Mutating an antibody Fv against a nitrogen fixation protein

The target is a nitrogen fixation protein from Pseudomonadota: MKIGVTSQNLRTITGHASKARSFLMYEWTAEQAVQSVEPLELSMEMSIHAWDKRGDHPLLALDYLITGPCGKSFINQMKQYGVRVRTTDETDPLLAVQQLVAAVVPWAANPVRGA

The starting Fv, numbered sequentially along each chain, is: VH: QVQLPESGPRLVKPSETLSLTCSVSGESISNSLNLWTWIRQHPGKGLEWIGNILASGSTNYSPSLKTRLTISIDTSKNQFYLRLNSATAADTAVYYCARFSYKPPTKDGPPELTAVWGQGTTVTVSS VL: DIVMTQSPLSLPVTPGEPASISCRSSQSLVVNDENTWLDWYLQKPGQSPQLLIYLVDNRASGVPDRFSGSGSGTYFTLKISRVEAEDVGVYYCMQYLKNLMTFGQGTKVEIK

This is the structural model for those sequences.
Amino acid sequence: MKIGVTSQNLRTITGHASKARSFLMYEWTAEQAVQSVEPLELSMEMSIHAWDKRGDHPLLALDYLITGPCGKSFINQMKQYGVRVRTTDETDPLLAVQQLVAAVVPWAANPVRGA
Amino acid sequence: QVQLPESGPRLVKPSETLSLTCSVSGESISNSLNLWTWIRQHPGKGLEWIGNILASGSTNYSPSLKTRLTISIDTSKNQFYLRLNSATAADTAVYYCARFSYKPPTKDGPPELTAVWGQGTTVTVSS
Amino acid sequence: DIVMTQSPLSLPVTPGEPASISCRSSQSLVVNDENTWLDWYLQKPGQSPQLLIYLVDNRASGVPDRFSGSGSGTYFTLKISRVEAEDVGVYYCMQYLKNLMTFGQGTKVEIK
């Protein structure tokens, strides 16, 4: 399960997801629980706002995108691509990701320690 | 096909330990998406959750049984176990093992849950 | 602890008629506006339980479409649009919140 977090400063969760270009990236698996992976940096032309909607987009590989406040039109747009947008007032990216996983995966609160 | 036969002594004396084995066939118990579970059913009554274990060894126990309860897993034997100490007549029941498998949602689809239950084994706690 | 309360506890039915079973939890089963961890199981006479419905309204593989689930928060319903003789048995709702499972008392469905 691939989870992105809108983070313009790469430290806290930020809003304005359609114009955002910097994202913290996480993967969840039953074997390794939540793992941080390399952050995503988009060019100006590749923010969702500026994107020409042609070809692949790196954010479309996500299962979930966690963000600060954003408009309903962005949520609906990403939903059409299969990306589930969730807004939060949480500021800590890892905590928000862990809360999401606990809500979506019922036994994720007991991470696997390598079989 | 996945099968979960329960085994162990069918008669247990009061104050002794109730011990059961669930033998898993048709899949590996090391599958990290699976929740390995013990459930019992008293005569003429409904289902009661006992506890569960992950392949990691992480457990969750029913609060009413927690002080007497140990669930363990042996991935090399493809088995998981129930131990309930200080048995009383109130522990007389049919005991089931069950496996719950959860596939989290992805961009390509919704979540999916599957469940497989053993056939159950009756344990009687009596003098 | 979460208490799950089913109604009715006994449900005599006529084949071909609809049936409805309710389940109430003592607290909300929704986590962060995500999933609602409420399942339905059927235990046919002399058999082990089997999964019917998961996450409120999803039919398990092989479950006929005459079975449907609905509800939210603390109140949930299982419906059988047209009861068949093979649908007799005891129906249980089950919650799975914070790694604790709780079954309802069961609803015995039988042909009258």
């Amino acid at each position: 399960m691939k989870i992105g977090v809108t983070s313009q400063n790469l430290r806290t969760i930020t809003g304005h997801a359609s114009k955002a270009r910097s994202f913290l990236m996480y993967e969840w698996t039953a074997e390794q629980a939540v793992q941080s992976v390399e952050p995503l940096e988009l060019s100006m032309e590749m923010s969702i706002h500026a994107w020409d909607k042609r070809g692949d987009h790196p954010l479309l590989a996500l299962d979930y995108l966690i963000t600060g406040p954003c408009g309903k039109s962005f949520i609906n747009q990403m939903k059409q691509y299969g990306v589930r947008v969730r807004t939060t007032d949480e500021t800590d990216p890892l905590l928000a990701v862990q809360q999401l996983v606990a809500a979506v995966v019922p036994w994720a609160a007991n991470p696997v320690r390598g079989a | 096909q996945v099968q979960l036969p329960e085994s162990g002594p069918r008669l247990v004396k009061p104050s002794e330990t109730l011990s059961l084995t669930c033998s898993v066939s048709g899949e590996s118990i090391s599958n990290s998406l699976n929740l390995w579970t013990w459930i019992r059913q008293h005569p003429g009554k409904g289902l009661e959750w006992i506890g569960n274990i992950l392949a990691s060894g992480s457990t969750n126990y029913s609060p009413s049984l927690k002080t007497r309860l140990t669930i363990s897993i042996d991935t090399s034997k493809n088995q998981f176990y129930l131990r309930l100490n200080s048995a009383t007549a109130a522990d007389t029941a049919v005991y089931y093992c069950a496996r719950f498998s959860y596939k989290p949602p992805t961009k390509d689809g919704p979540p999916e849950l599957t469940a497989v239950w053993g056939q159950g084994t009756t344990v009687t706690v009596s003098s | 602890d979460i208490v799950m309360t089913q109604s009715p506890l006994s449900l005599p039915v006529t084949p071909g008629e609809p049936a409805s079973i309710s389940c109430r939890s003592s607290q909300s089963l929704v986590v962060n506006d995500e999933n609602t961890w409420l399942d339905w199981y059927l235990q046919k006479p002399g058999q082990s339980p089997q999964l019917l419905i998961y996450l409120v309204d999803n039919r398990a593989s092989g479950v006929p479409d005459r079975f449907s689930g609905s509800g939210s928060g603390t109140y949930f319903t299982l419906k059988i649009s047209r009861v068949e003789a093979e649908d007799v048995g005891v129906y249980y709702c089950m919650q799975y919140l914070k790694n604790l499972m709780t079954f309802g008392q069961g609803t015995k469905v039988e042909i009258k």

All structures and binding effects described here are computed predictions, and none has been measured.

1. Evaluate VH L33K: is it predicted to be a better binder, a worse binder, or equivalent? Equivalent, so the starting design remains the parent. In CDR-H1, Leu33 packs against the target's Trp28 and Ala30 and makes a backbone hydrogen bond to target Trp107. Lysine keeps that bond but gives up the packing, which suggests the packing contributes little.

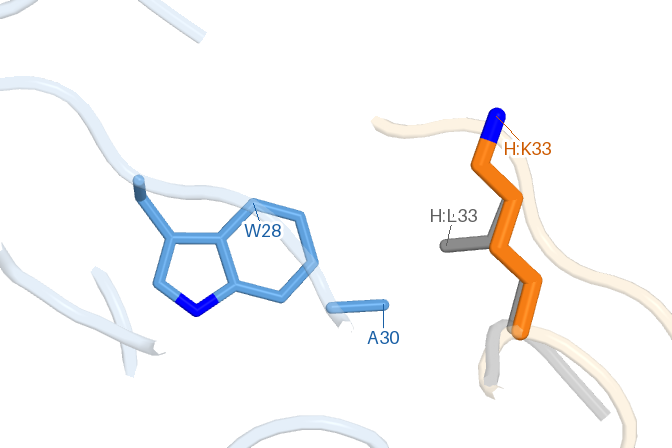
VH L33K near target Trp28 and Ala30, with the old side chain gray, the new one orange and the target's residues blue. Dashes in these pictures mark polar contacts in a single prediction; the discussion ignores those that don't recur across predictions.

2. What is the call on VH F100Y: keep, cut, or indifferent? Indifferent; predicted binding is flat and the parent stays. Either ring at this CDR-H3 position rests against target Trp107, which VL Trp37 also touches in the candidate. The added hydroxyl finds no hydrogen-bond partner on the target.

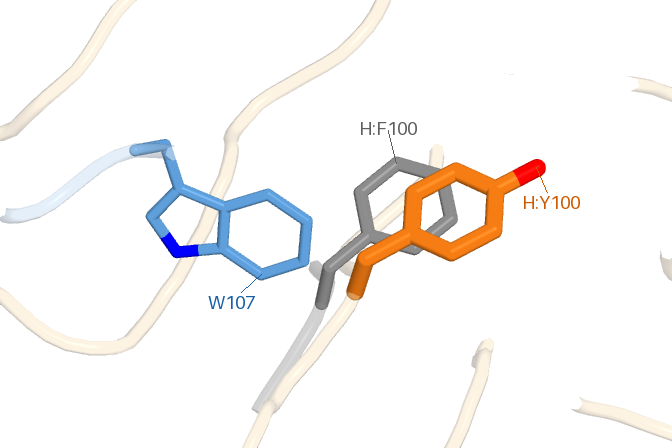
VH F100Y beside target Trp107.

3. Is the VH P105W candidate predicted to be the better binder? Yes, by a large margin, and it becomes the parent. Pro105 in CDR-H3 lies against the target's Tyr64 and Arg84; tryptophan keeps both and reaches Asp63 too. VH Thr106 now touches target Met1, and VH Lys107 hydrogen-bonds to the backbone of target Leu60 and Leu62 while leaving Gly82. VH Thr106 and Gly109 lose their backbone bonds to target Arg84. The broad indole, well suited to lying against aromatic and arginine side chains, probably helps both directly and by resettling the loop.

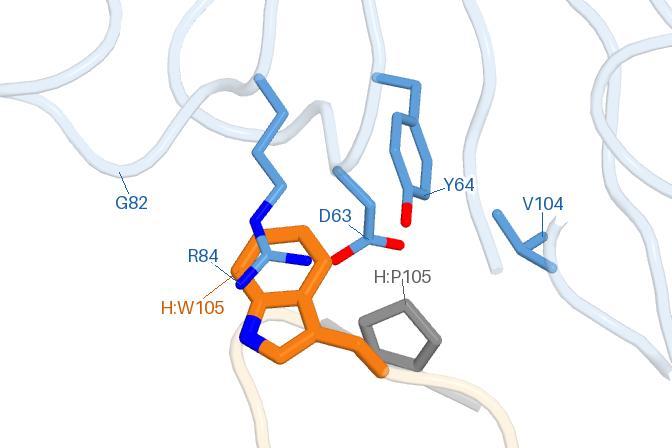
VH P105W among target Asp63, Tyr64, Gly82, Arg84 and Val104.

4. Give a verdict on VL Y96F: tighter, looser, or the same predicted binding? The same, and the mutation is not carried forward. Tyr96 in CDR-L3 touches the target's Pro106 and Trp107, whereas phenylalanine touches only Trp107. The hydroxyl and the proline contact both appear dispensable.

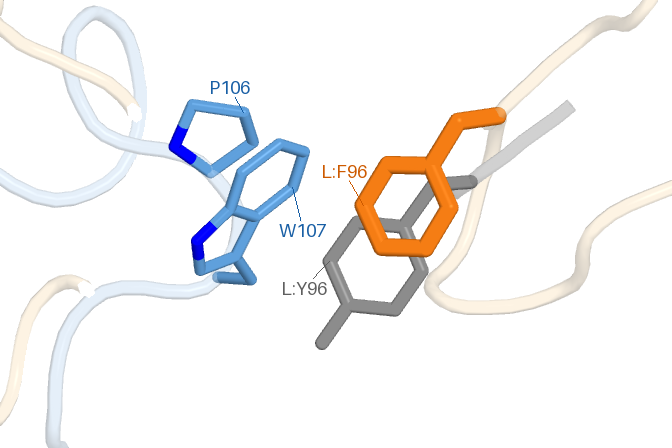
VL Y96F beside target Pro106 and Trp107.

5. How does VH W105D compare in the prediction: better, worse, or equivalent? Worse, so tryptophan stays. Aspartate forms a salt bridge with target Arg84 and a backbone hydrogen bond to Tyr64, but no longer packs on Asp63 or Tyr64. VH Tyr102 also loses its bond to the backbone of target Val104. Pairing charges seems a poor exchange for the ring's broad surface.

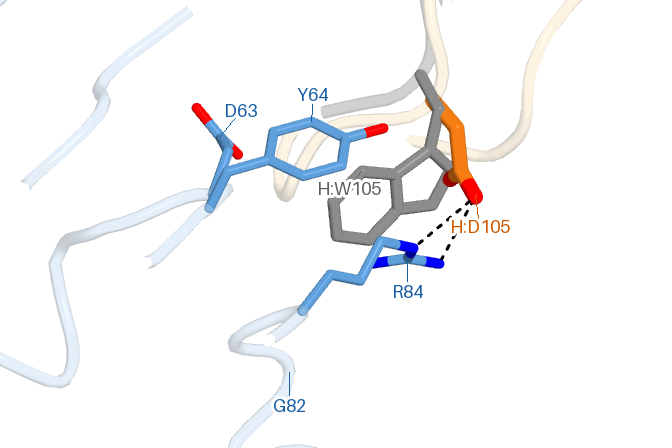
VH W105D among target Asp63, Tyr64, Gly82 and Arg84.

6. Keep, cut, or indifferent: where does VH L54I fall? Indifferent; computed binding holds level and leucine stays. Both isomers pack against target Trp107 from CDR-H2, so a change of branching at equal size appears tolerated. VH Tyr102 loses its hydrogen bond to the backbone of target Val104 at no evident cost.

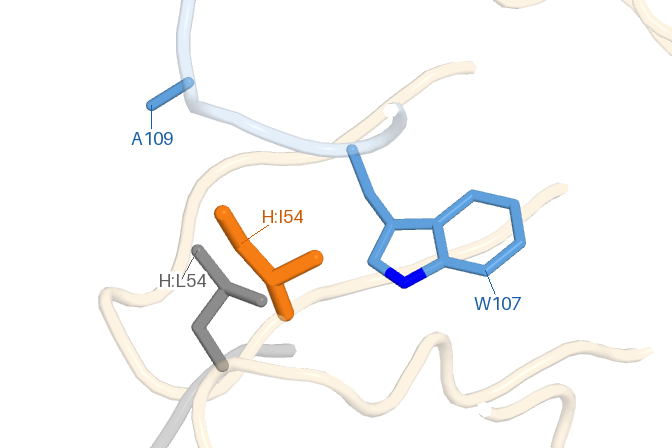
VH L54I near target Trp107 and Ala109.

7. Is VL W37F predicted to improve on the parent? No, it is comparable, and the parent is unchanged. Tryptophan and phenylalanine at this CDR-L1 position both sit against target Pro106. Proline packs well on aromatic faces, and the smaller ring seems sufficient.

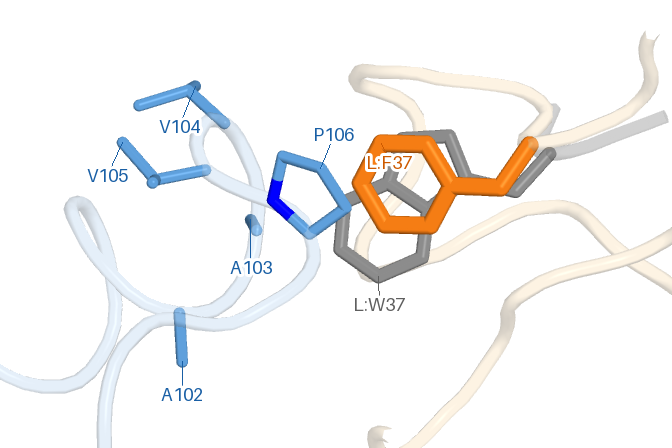
VL W37F alongside the target stretch from Ala102 to Pro106.

8. What is the verdict on VH L35V: is modelled binding tighter, looser, or the same? Tighter, and this candidate becomes the parent. Valine in CDR-H1 touches target Trp107 just as leucine does, so the differences lie elsewhere. VL Asn99 now packs on that tryptophan and hydrogen-bonds to its backbone, while VH Leu33 loses its own backbone bond there and its contact with target Trp28. VH Ser32 trades a bond to the backbone of target Ala30 for packing on Glu31. The shorter side chain may let target Trp107 settle closer to VL.

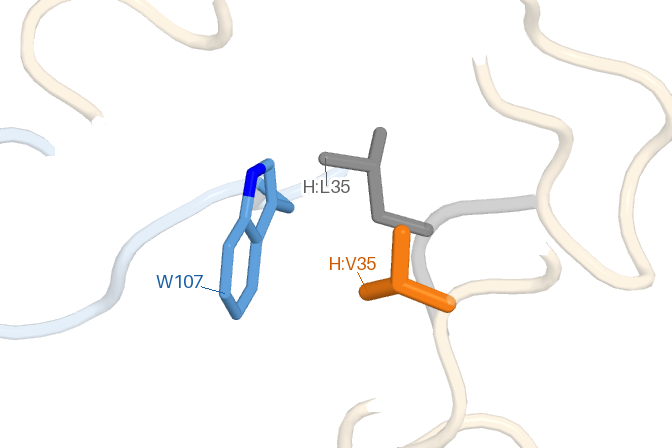
VH L35V beside target Trp107.

9. Evaluate VH L54V: a better, worse, or equivalent predicted binder? Worse, so it is dropped. In the current parent, Leu54 touches target Ala109, while valine has no consistent contact with the target. Since isoleucine is tolerated in the earlier parent, valine is probably just too short.

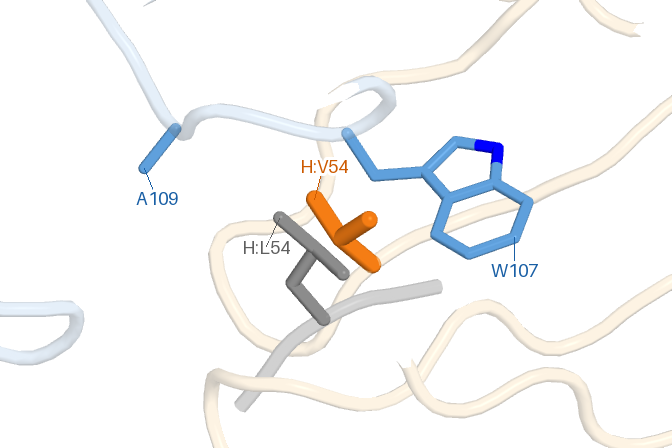
VH L54V near target Trp107 and Ala109.

10. Make a call on VH W105D, now in the parent carrying VH Val35: keep, cut, or indifferent? Cut; predicted binding worsens sharply. Aspartate again forms a salt bridge with target Arg84, but the ring's packing across Asp63, Tyr64 and Arg84 is gone. A new contact between VH Lys107 and target Ala61 does not appear to compensate.

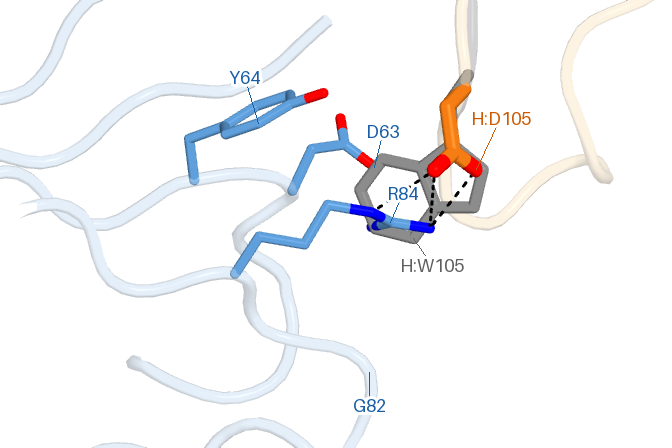
VH W105D with target Asp63, Tyr64, Gly82 and Arg84.

11. Is the VH L33W candidate expected to bind better? No, it is predicted worse and is set aside. Leucine touches target Ala30, whereas tryptophan reaches Trp28 and Trp107, and the binding pose shifts. VH Ser56, Tyr102 and Pro104 gain contacts, but VH Ser32 leaves target Ala30 and Glu31, and VH Phe100 leaves target Trp107. With lysine tolerated earlier, the likely problem is the ring's bulk displacing its neighbors.

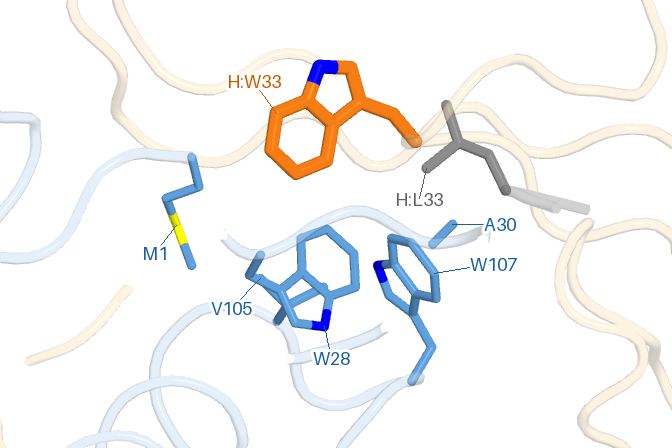
VH L33W among target Met1, Trp28, Ala30, Val105 and Trp107.

12. Tighter, looser, or the same: what is predicted for VH W105Q? Much looser, so the parent stands. Glutamine still lies against target Arg84 but misses Asp63 and Tyr64, and VH Thr106 loses target Met1. A narrow, flexible side chain apparently cannot cover this patch, even without a charge.

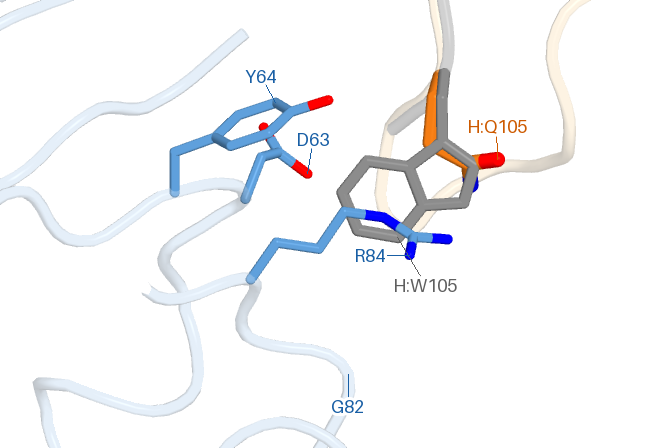
VH W105Q among target Asp63, Tyr64, Gly82 and Arg84.

13. Is VH W105P computed to be a better binder, a worse binder, or equivalent? Far worse, and tryptophan is retained. The restored proline touches only target Tyr64. VH Thr106 regains its backbone bond to target Arg84, and VH Leu33 its contact with Trp28. However, VH Thr106 leaves target Met1, and VH Lys107 loses its packing on Leu62 and its bond to the Tyr81 backbone. This supports the idea that tryptophan also positions the neighboring loop residues.

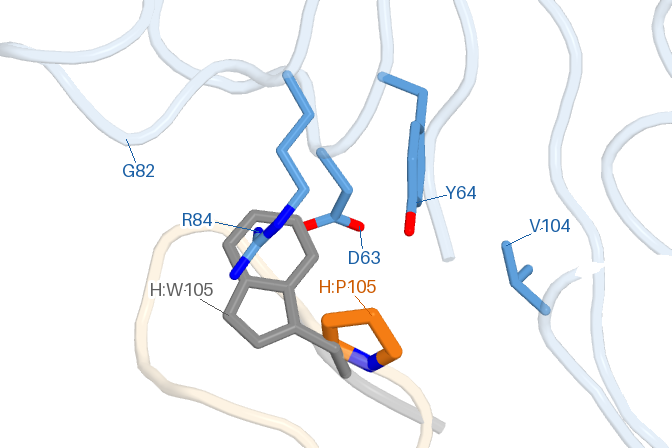
VH W105P among target Asp63, Tyr64, Gly82, Arg84 and Val104.

14. What is the call on VH K107T: keep, cut, or indifferent? Cut; predicted binding falls steeply. From CDR-H3, Lys107 hydrogen-bonds to the backbone of target Leu60, Tyr81 and Gly82, packs along Leu62 and Asp63, and bonds to Asp63 through its own backbone. The threonine candidate cannot be placed reliably on the target, so its contacts are unknown. Threonine presumably lacks the reach and the positive tip that suit a cluster of backbone carbonyls.

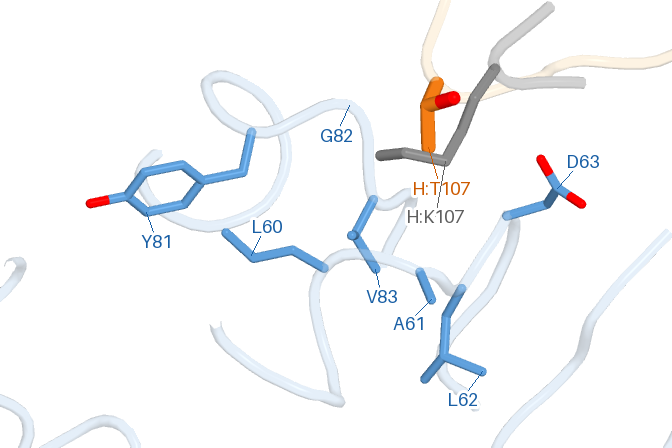
VH K107T near target Leu60 to Asp63 and Tyr81 to Val83.

15. Does VH Y102L give the better predicted binder? No, a far worse one, and it is discarded. Tyr102 in CDR-H3 covers the target's Val105 and Pro106, while leucine touches Pro106 and Trp107. VL Asn99 loses its bond to the target Trp107 backbone, and VH Ser32 and Leu33 rearrange their contacts. A flat ring may fit this stretch better, though the contacts do not fully explain so large a loss.

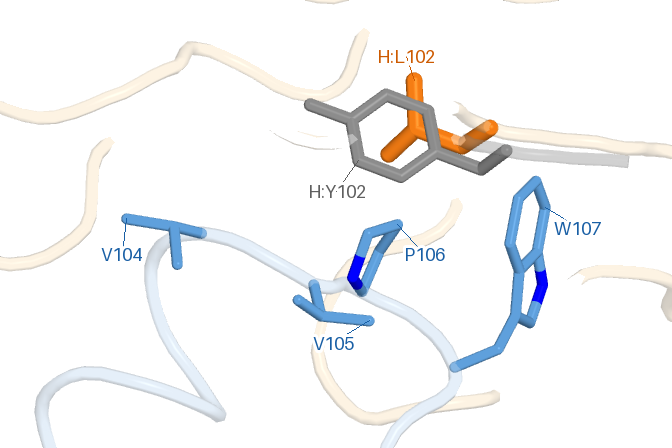
VH Y102L beside target Val104, Val105, Pro106 and Trp107.

16. Give a verdict on VL N35S: tighter, looser, or the same in the model? Tighter, and it becomes the parent. Asn35 in CDR-L1 only grazes target Ala103 and Val104, and serine makes no lasting target contact. Nearby, VL Asn32 gains backbone and side-chain hydrogen bonds to target Arg86 and packs on Val104. VL Glu34 gives up its packing and salt bridge with that arginine, and VL Val31 leaves target Ala103. The benefit is probably indirect, with the smaller residue allowing the loop to rearrange.

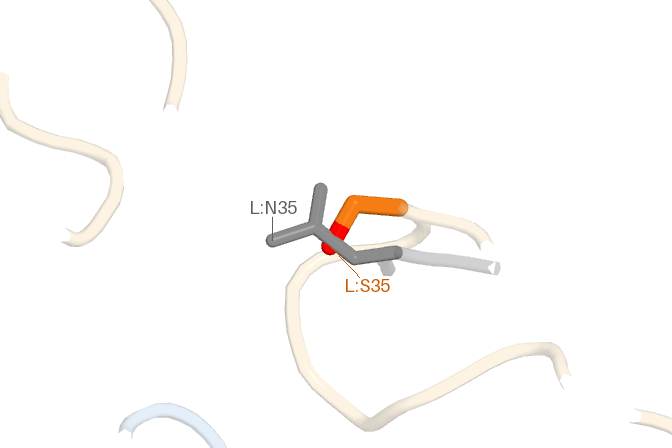
VL N35S, with the old binder laid onto the new pose and no target residue close enough to be drawn.

17. Evaluate VH L54Y: is it predicted better, worse, or equivalent? Far worse, so leucine stays. Tyrosine exchanges leucine's contact with target Ala109 for packing on Trp107 and a hydrogen bond to its backbone, and VH Tyr102 gains target Val105. Across the interface, VL Asn32 loses its side-chain bond to target Arg86 and its packing on Val104, while VL Asp33 loses a backbone bond to target Arg84. The larger ring may nudge the target away from CDR-L1.

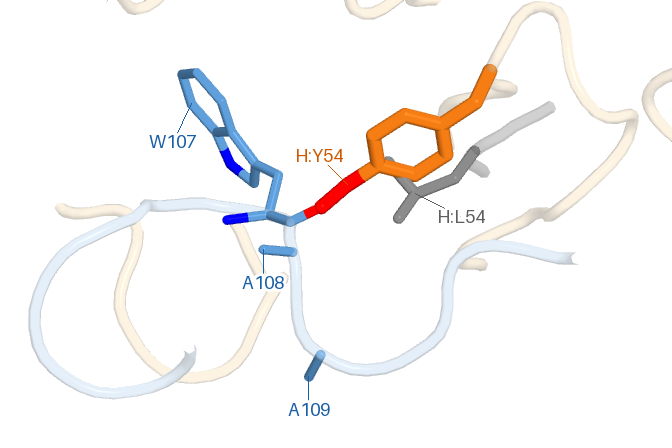
VH L54Y near target Trp107, Ala108 and Ala109.

The best design overall is candidate 16, which carries VH P105W, VH L35V and VL N35S. It has a confidently modelled interface and is predicted to bind far better than the starting design.

Its sequence is: VH: QVQLPESGPRLVKPSETLSLTCSVSGESISNSLNVWTWIRQHPGKGLEWIGNILASGSTNYSPSLKTRLTISIDTSKNQFYLRLNSATAADTAVYYCARFSYKPWTKDGPPELTAVWGQGTTVTVSS VL: DIVMTQSPLSLPVTPGEPASISCRSSQSLVVNDESTWLDWYLQKPGQSPQLLIYLVDNRASGVPDRFSGSGSGTYFTLKISRVEAEDVGVYYCMQYLKNLMTFGQGTKVEIK

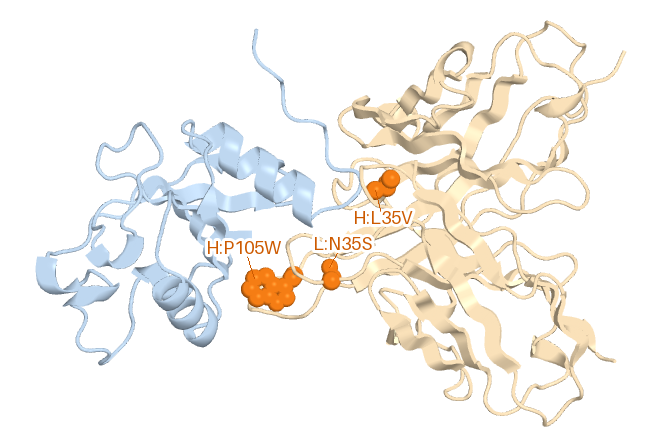
The final complex, with the target pale blue, the binder pale orange and side chains that differ from the start shown as orange spheres.

Against this target, the predictions favor an interface anchored by CDR-H3. They call for tryptophan at VH 105 across target Asp63, Tyr64 and Arg84, lysine at VH 107 reaching the backbone around target Leu60 and Tyr81, and tyrosine at VH 102 against target Pro106.

Around the target's Pro106 to Ala109, they favor nonpolar side chains of the right size: valine at VH 35, leucine or perhaps isoleucine at VH 54, and aromatics at VH 100, VL 37 and VL 96, where the similar rings tried are interchangeable. Serine is preferred at VL 35, apparently because it lets VL Asn32 engage target Arg86.

The predictions argue against aspartate, glutamine or proline at VH 105, threonine at VH 107, leucine at VH 102, valine at VH 54, and bulky rings at VH 33 or 54. A new salt bridge or hydrogen bond is not enough to improve predicted binding here when it comes at the expense of broad packing or contacts elsewhere.